Mutating a minibinder against a DUF1878 family protein

The target is a DUF1878 family protein from Halobacillus yeomjeoni.

Target sequence: MKKYPFKKLVIENGITEEEYHHTMQLLENLDSTYQKEIEDGLLHHETLLIHFAGMLPYKLPVQQTISALEREGYFPDLMKKLKELSEE

Starting binder: SEEDDDFNFDALEDELKEIADETVKKIVKANASDEDEDEDDDEDDENVSEIVKKARKRIMRLIKFMLEDDKRRKKQ

Backbone model:
């Protein structure tokens, strides 16, 4: 496996530029929301996974995408939380 | 100014181009003799070549887009 598993997944699954941009914007928004939820003392973050899975381009498998993003170092706190939520 | 970031986008680009070449190779295998049999058209090898050219062009544009996005993100 090369150093960039998310970009590899994007290329291999035929993701368009628009879908890539949408995905990165989604992640930025979810990361901002996650940080606000932590700041507000919320303990329940399952809405993040619901939105991620619901808005992720269908060509990207949810579990593989979370793993790839975490390994590539994108939004590490968010990806760790999404991974936990997806396994529960 | 340019020396405070030493992230190697050239290495990133080279890695992504390698992945693109591997992906195109898979497309060729899927549409060529190895896969065979659901050939869209017996009379026309150029159809596979055109599919490959379009796929490669799309992937190269995507790579450029991802590189620019990463550069923007690193700047923040």

All structures and binding effects here are computed, not measured, and may be mistaken.

Gain, loss or no change from mutating the binder's Arg58 to Tyr? A predicted loss. Arg58, in the second helix, has no lasting contact with the target, whereas the tyrosine rests against target Thr16 and hydrogen bonds to the backbone of Ile15 and Thr16. These added contacts do not explain the loss, and the starting design remains the baseline.

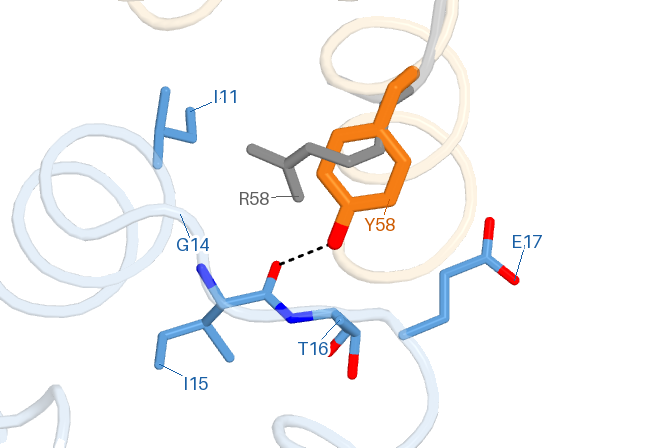
Arg58 to Tyr beside target Ile15 and Thr16, with the old side chain gray, the new one orange and target residues blue. In every panel, a dashed line is a polar contact in that particular model; the discussion ignores those that don't recur across predictions.

Tighter or looser binding after the binder's Glu39 to Leu? Neither, by the prediction. This loop position makes no steady contact with the target as either an acidic or a hydrophobic residue. The baseline keeps Glu39.

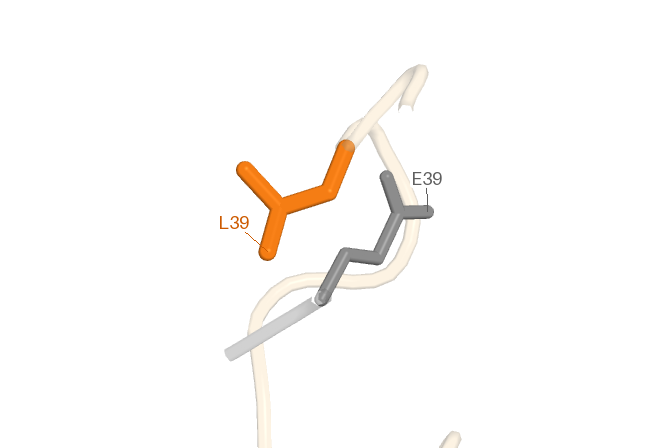
Glu39 to Leu, with the old binder overlaid on the new pose and no target residue near enough to draw.

What's the likely effect of Met66 to Tyr with Asp69 to Lys in the binder's second helix? Likely a large loss in binding. In the baseline, Met66 lies against target Lys7, Val10, Ile11 and Tyr20, and Asp69 touches Tyr20. The mutant cannot be placed on the target with confidence, so its contacts are unknown. A rigid ring may not fit where flexible methionine does, but the charge reversal could also be responsible. Both mutations are dropped.

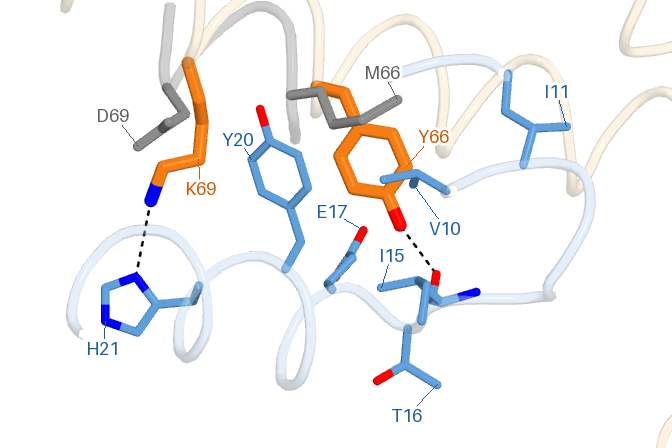
Met66 to Tyr and Asp69 to Lys, with target residues including Val10, Ile11 and Tyr20.

Is it true that a binder with Asp69 to Tyr and Arg73 to Leu binds more poorly than the baseline? No, it is predicted to bind more strongly. Where Asp69 touched target Tyr20, Tyr69 lies against Met24 and Tyr74 and hydrogen bonds to Glu28. Leu73 gives up the arginine's Met24 contact and Glu28 salt bridge to sit against Tyr74. Binder Asp70 also packs on Tyr74, while binder Leu62 loses contact with Ile11. Covering the target's methionine and aromatic ring with less polar side chains plausibly helps, though the credit cannot be divided. This double mutant becomes the baseline.

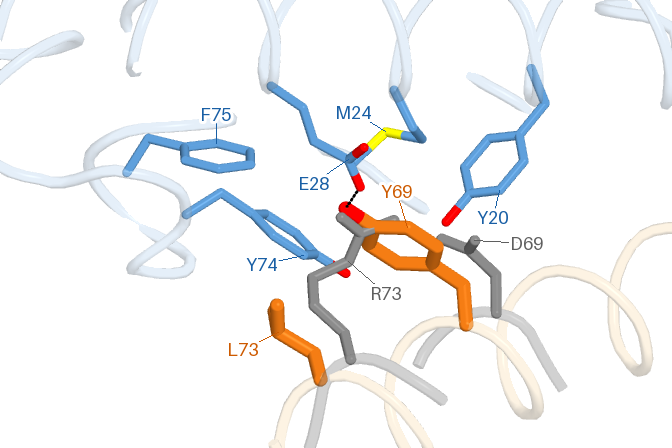
Asp69 to Tyr and Arg73 to Leu, with target Tyr20, Met24, Glu28, Tyr74 and Phe75.

Does Phe7 to His with Tyr69 to Leu in the binder favour binding or disfavour it? It strongly disfavours it in the model. Phe7, in a loop, leans on target Tyr4, a contact histidine does not hold. Leu69 touches target Tyr20 and Met24, but loses Tyr74 and has no hydroxyl to offer Glu28. Binder Leu12 and Glu15 also come away from target Lys7 and Tyr4, respectively. Both ends of the interface suffer, so either mutation could be to blame, and neither is kept.

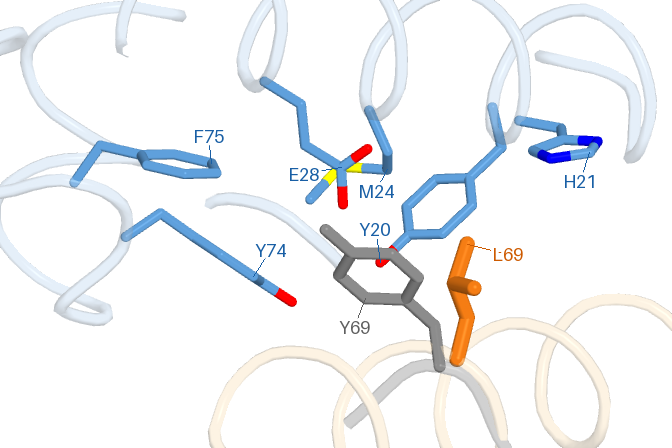
Tyr69 to Leu, with target residues including Tyr20, Met24, Glu28 and Tyr74.

Gain, loss or no change from the binder's Asp4 to Val? No real change is predicted. Neither side chain at this loop position near the N-terminus settles against the target, so the lost charge seems unimportant. The baseline stands.

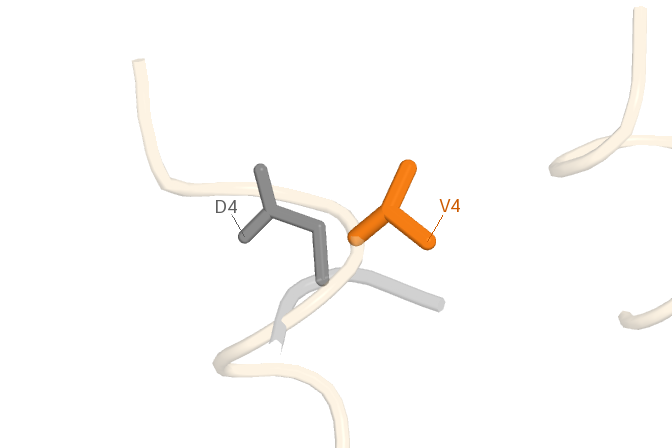
Asp4 to Val, with no target residue within drawing range.

Tighter or looser binding after Ile59 to Val with Leu73 to Phe in the binder's second helix? Looser, the model says. Val59 still touches target Ile11, though it is one carbon smaller than isoleucine. Phe73 keeps the leucine's contact with target Tyr74 and adds Phe75. Thinner packing on Ile11 could outweigh that addition, or the ring could fit awkwardly, but the contacts do not decide it. Ile59 and Leu73 stay.

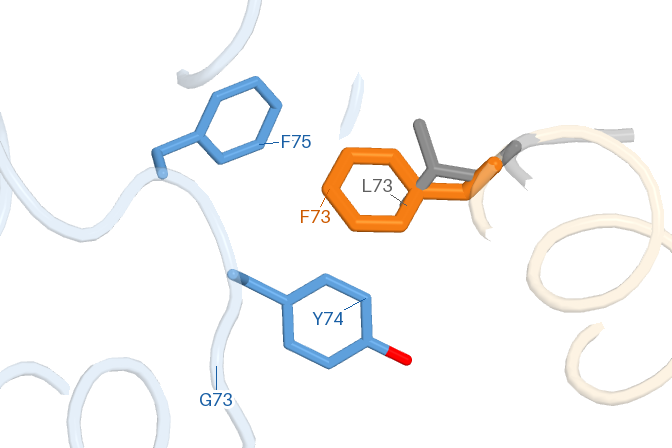
Leu73 to Phe, with target Gly73, Tyr74 and Phe75.

What's the likely effect of the binder's Tyr69 to His? Likely a loss in binding. Histidine touches target Tyr20 and Met24, as leucine did, and likewise lacks the Tyr74 contact and the hydrogen bond to Glu28. Since this mutation comes alone, it shows that position 69 matters, probably because tyrosine has the length to cover Met24 and still reach Glu28 with its hydroxyl. Tyr69 is retained.

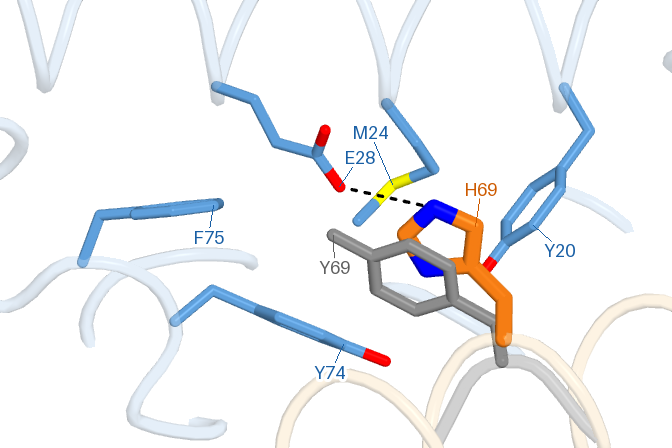
Tyr69 to His, with target Tyr20, Met24, Glu28, Tyr74 and Phe75.

Would a colleague be right to think that a binder with Leu16 to Tyr and Ile59 to Val binds more poorly than the baseline? Yes, much more poorly according to the prediction. Leu16, in the first helix, touches target Lys7 and Ile11, but the tyrosine keeps only Lys7, and Val59 now just grazes Ile11. Binder Leu12, Glu15 and Leu62 lose target Lys7, Tyr4 and Val10, respectively, although Tyr69 picks up His21. Loosening two contacts around Ile11 at once may explain the size of the loss. The baseline is unchanged.

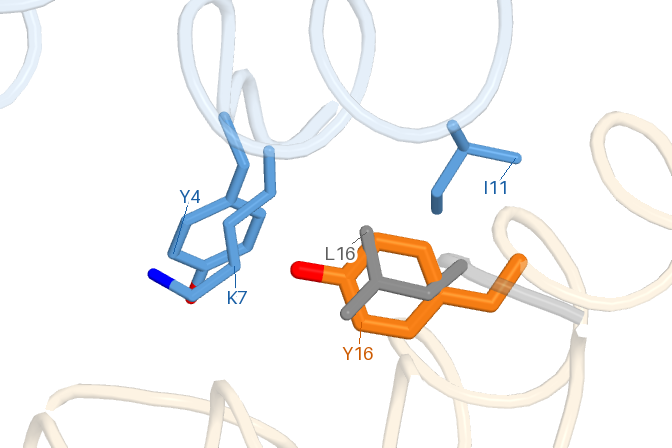
Leu16 to Tyr, with target Tyr4, Lys7 and Ile11.

Does the binder's Glu13 to Asp favour binding or disfavour it? It favours it in the prediction. Glu13, in the loop before the first helix, has no stable partner, whereas Asp13 forms a salt bridge with target Lys3 and rests against Tyr4. Binder Glu15 gains contact with Lys2 and hydrogen bonds to the backbone of Lys3 and Tyr4. In exchange, binder Phe7 and Leu12 leave Tyr4, and Leu12 also leaves Lys7. The charge is the same, so the shorter side chain probably lets this acidic stretch settle differently against the target's lysine-rich N-terminus. This mutant becomes the baseline.

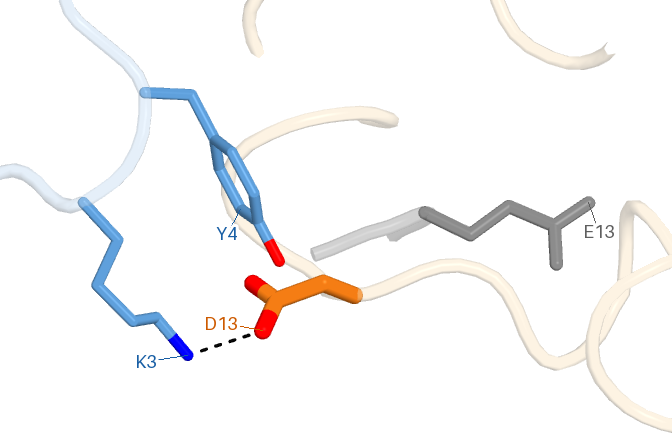
Glu13 to Asp, with target Lys3 and Tyr4 and the old binder overlaid on the new pose.

Gain, loss or no change from the binder's Arg61 to Lys? Essentially no predicted change. Arg61, in the second helix, lies against target Glu17 and forms a salt bridge with it, while lysine hardly reaches it. The bridge from binder Lys26 to target Glu12 also disappears. Both ion pairs seem dispensable, perhaps because water competes for these charges. The baseline keeps Arg61.

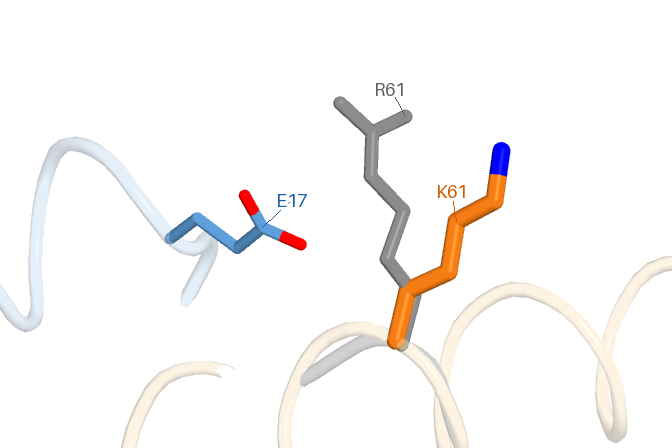
Arg61 to Lys, with target Glu17.

Tighter or looser binding after Asp13 to Met with Gln76 to Lys in the binder? Predicted to be much looser. Met13 holds neither the salt bridge to target Lys3 nor the Tyr4 contact, and binder Glu15 loses Lys2 and both backbone hydrogen bonds. New contacts from binder Leu12 to Tyr4 and Leu16 to Ile11 do not compensate. At the binder's C-terminus, Gln76 only brushed target Glu28, and Lys76 has no steady partner. Position 13 is thus the likelier cause, though it is not tested alone here. Both mutations are discarded.

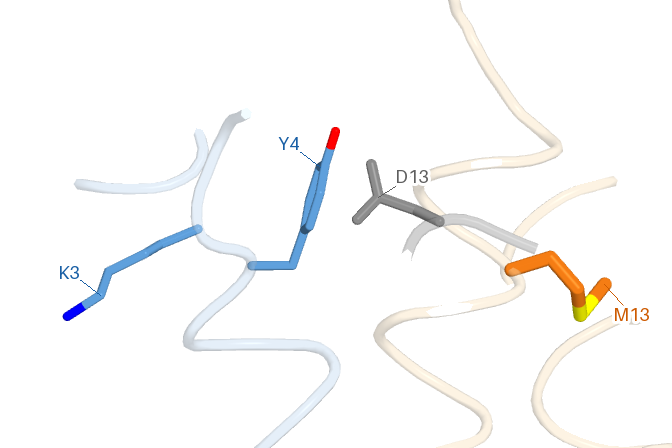
Asp13 to Met, with target Lys3 and Tyr4.

What's the likely effect of the binder's Leu67 to Phe? Likely a loss in binding. Leu67, in the second helix, only skims target Lys7, while phenylalanine presses against both Lys7 and Tyr4, and binder Leu62 gains Val10. However, the Asp13 bridge to target Lys3, the Glu15 packing on Tyr4 and the Lys26 bridge to Glu12 all vanish. The ring may nudge the target's N-terminus away from its acidic partners. Leu67 stays.

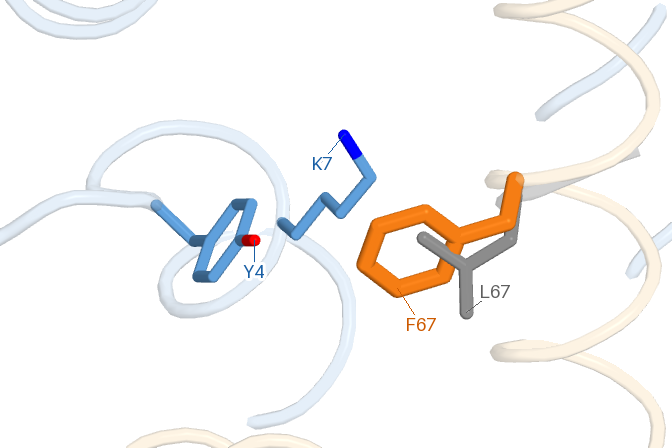
Leu67 to Phe, with target Tyr4 and Lys7.

Is it true that a binder with Lys26 to Met and Phe65 to Ala binds more poorly than the baseline? No, predicted binding is comparable. Met26, in the first helix, gives up the salt bridge to target Glu12. In the second helix, Phe65 covers target Glu17, Tyr20 and His21, which alanine scarcely touches. Binder Leu62 gains Val10 and Tyr20, perhaps making up for the missing ring, while Leu73 loses Glu28. The baseline is kept.

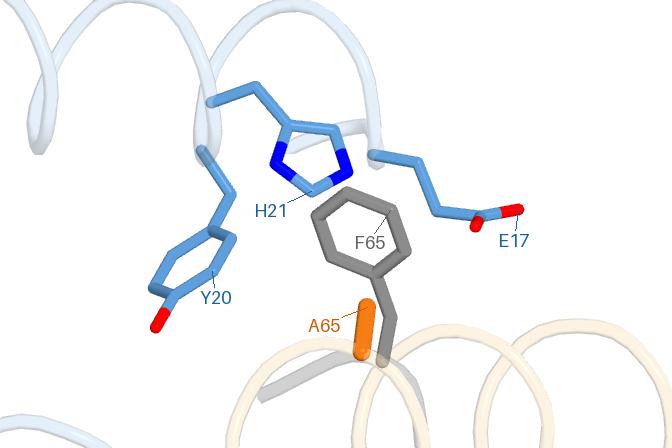
Phe65 to Ala, with target Glu17, Tyr20 and His21.

Does Lys53 to Arg with Lys54 to Asp in the binder favour binding or disfavour it? Neither, the prediction suggests. These second-helix positions have no lasting target contact before or after, which may be why even a charge reversal is tolerated. Binder Leu62 gains contact with target Val10 to no evident benefit, and both lysines stay.

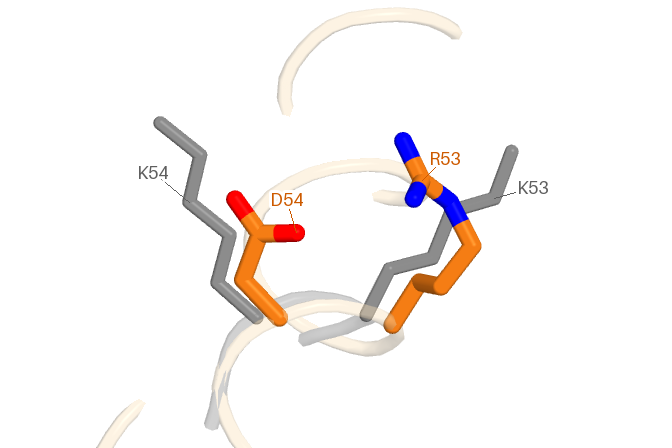
Lys53 to Arg and Lys54 to Asp, with no target residue close enough to show.

Gain, loss or no change from the binder's Ile59 to Tyr? A large predicted loss. Tyrosine still touches target Ile11, but binder Leu62 no longer does. Binder Glu15 also loses its hydrogen bond to the Tyr4 backbone, and Lys26 its bridge to Glu12. The bulky ring probably disturbs the fit of the two helices around Ile11. Both mutants containing Val59 also fared worse, which hints, without proving it, that isoleucine is about the size this spot accepts. Ile59 remains.

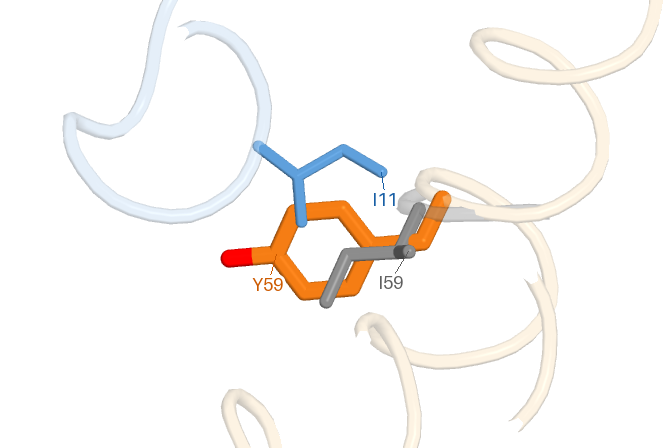
Ile59 to Tyr, with target Ile11.

Tighter or looser binding after Glu35 to Ala with Phe65 to Ala in the binder? Neither, really, in the model. Position 35, in the first helix, stays out of steady contact. Ala65 again makes only glancing contact with target Glu17, Tyr20 and His21, as binder Leu62 gains Val10 and Tyr20 and Leu73 loses Glu28. This repeat suggests that the phenylalanine adds little net binding despite the surface it covers. Neither mutation is adopted.

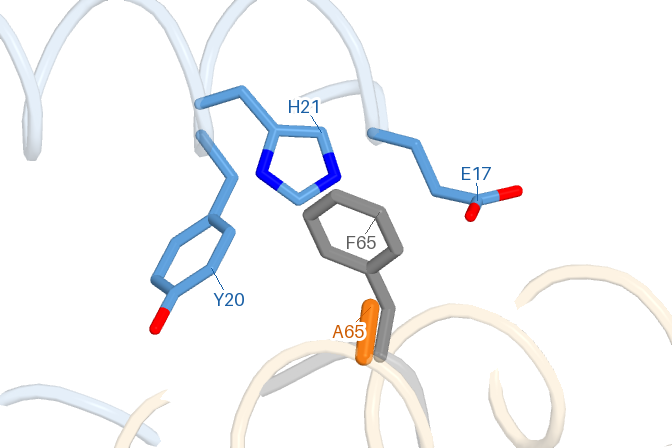
Phe65 to Ala, shown against target Glu17, Tyr20 and His21.

The best design carries Glu13 to Asp, Asp69 to Tyr and Arg73 to Leu. It has a confidently modelled interface and is predicted to bind far better than the start.

Final binder: SEEDDDFNFDALDDELKEIADETVKKIVKANASDEDEDEDDDEDDENVSEIVKKARKRIMRLIKFMLEYDKRLKKQ

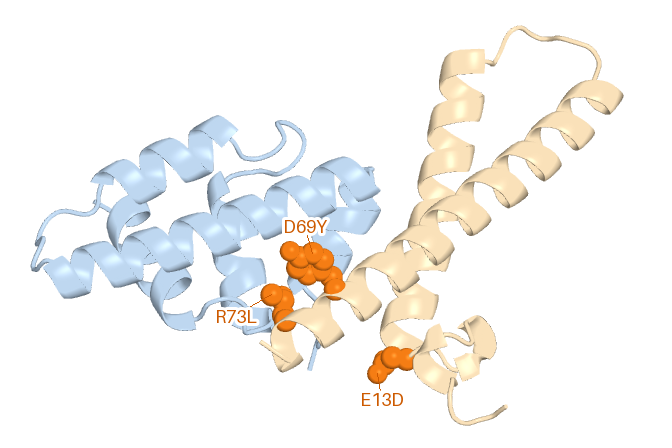
The whole final complex, with the target pale blue, the binder pale orange and side chains that differ from the start as orange spheres.

What does this target want from a binder? At the centre, the predictions favour well-fitted, nonaromatic hydrophobic side chains around target Ile11, supplied by binder Ile19, Ile59, Leu62, Ile63 and Met66, with Leu16 against neighbouring Tyr4 and Lys7. At the target's N-terminus they favour acidic partners, with Asp13 pairing with Lys3 and Glu15 bonding to the backbone. At the other end they favour Tyr69, which covers target Met24 and reaches Glu28, together with Leu73 against Tyr74. Binder Asp70 links target Lys7 and Tyr74, although it sits near the like charge of Glu72 and was never varied.

The predictions argue against aromatic rings at binder positions 58, 59 and 67 and, less certainly because other mutations came with them, at 16, 66 and 73. They also discourage replacing Tyr69 with a shorter residue or giving up Asp13. Binder Phe65, the salt bridges from Lys26 and Arg61, and the noncontacting positions tested at 4, 35, 39, 53 and 54 appear to leave room for change.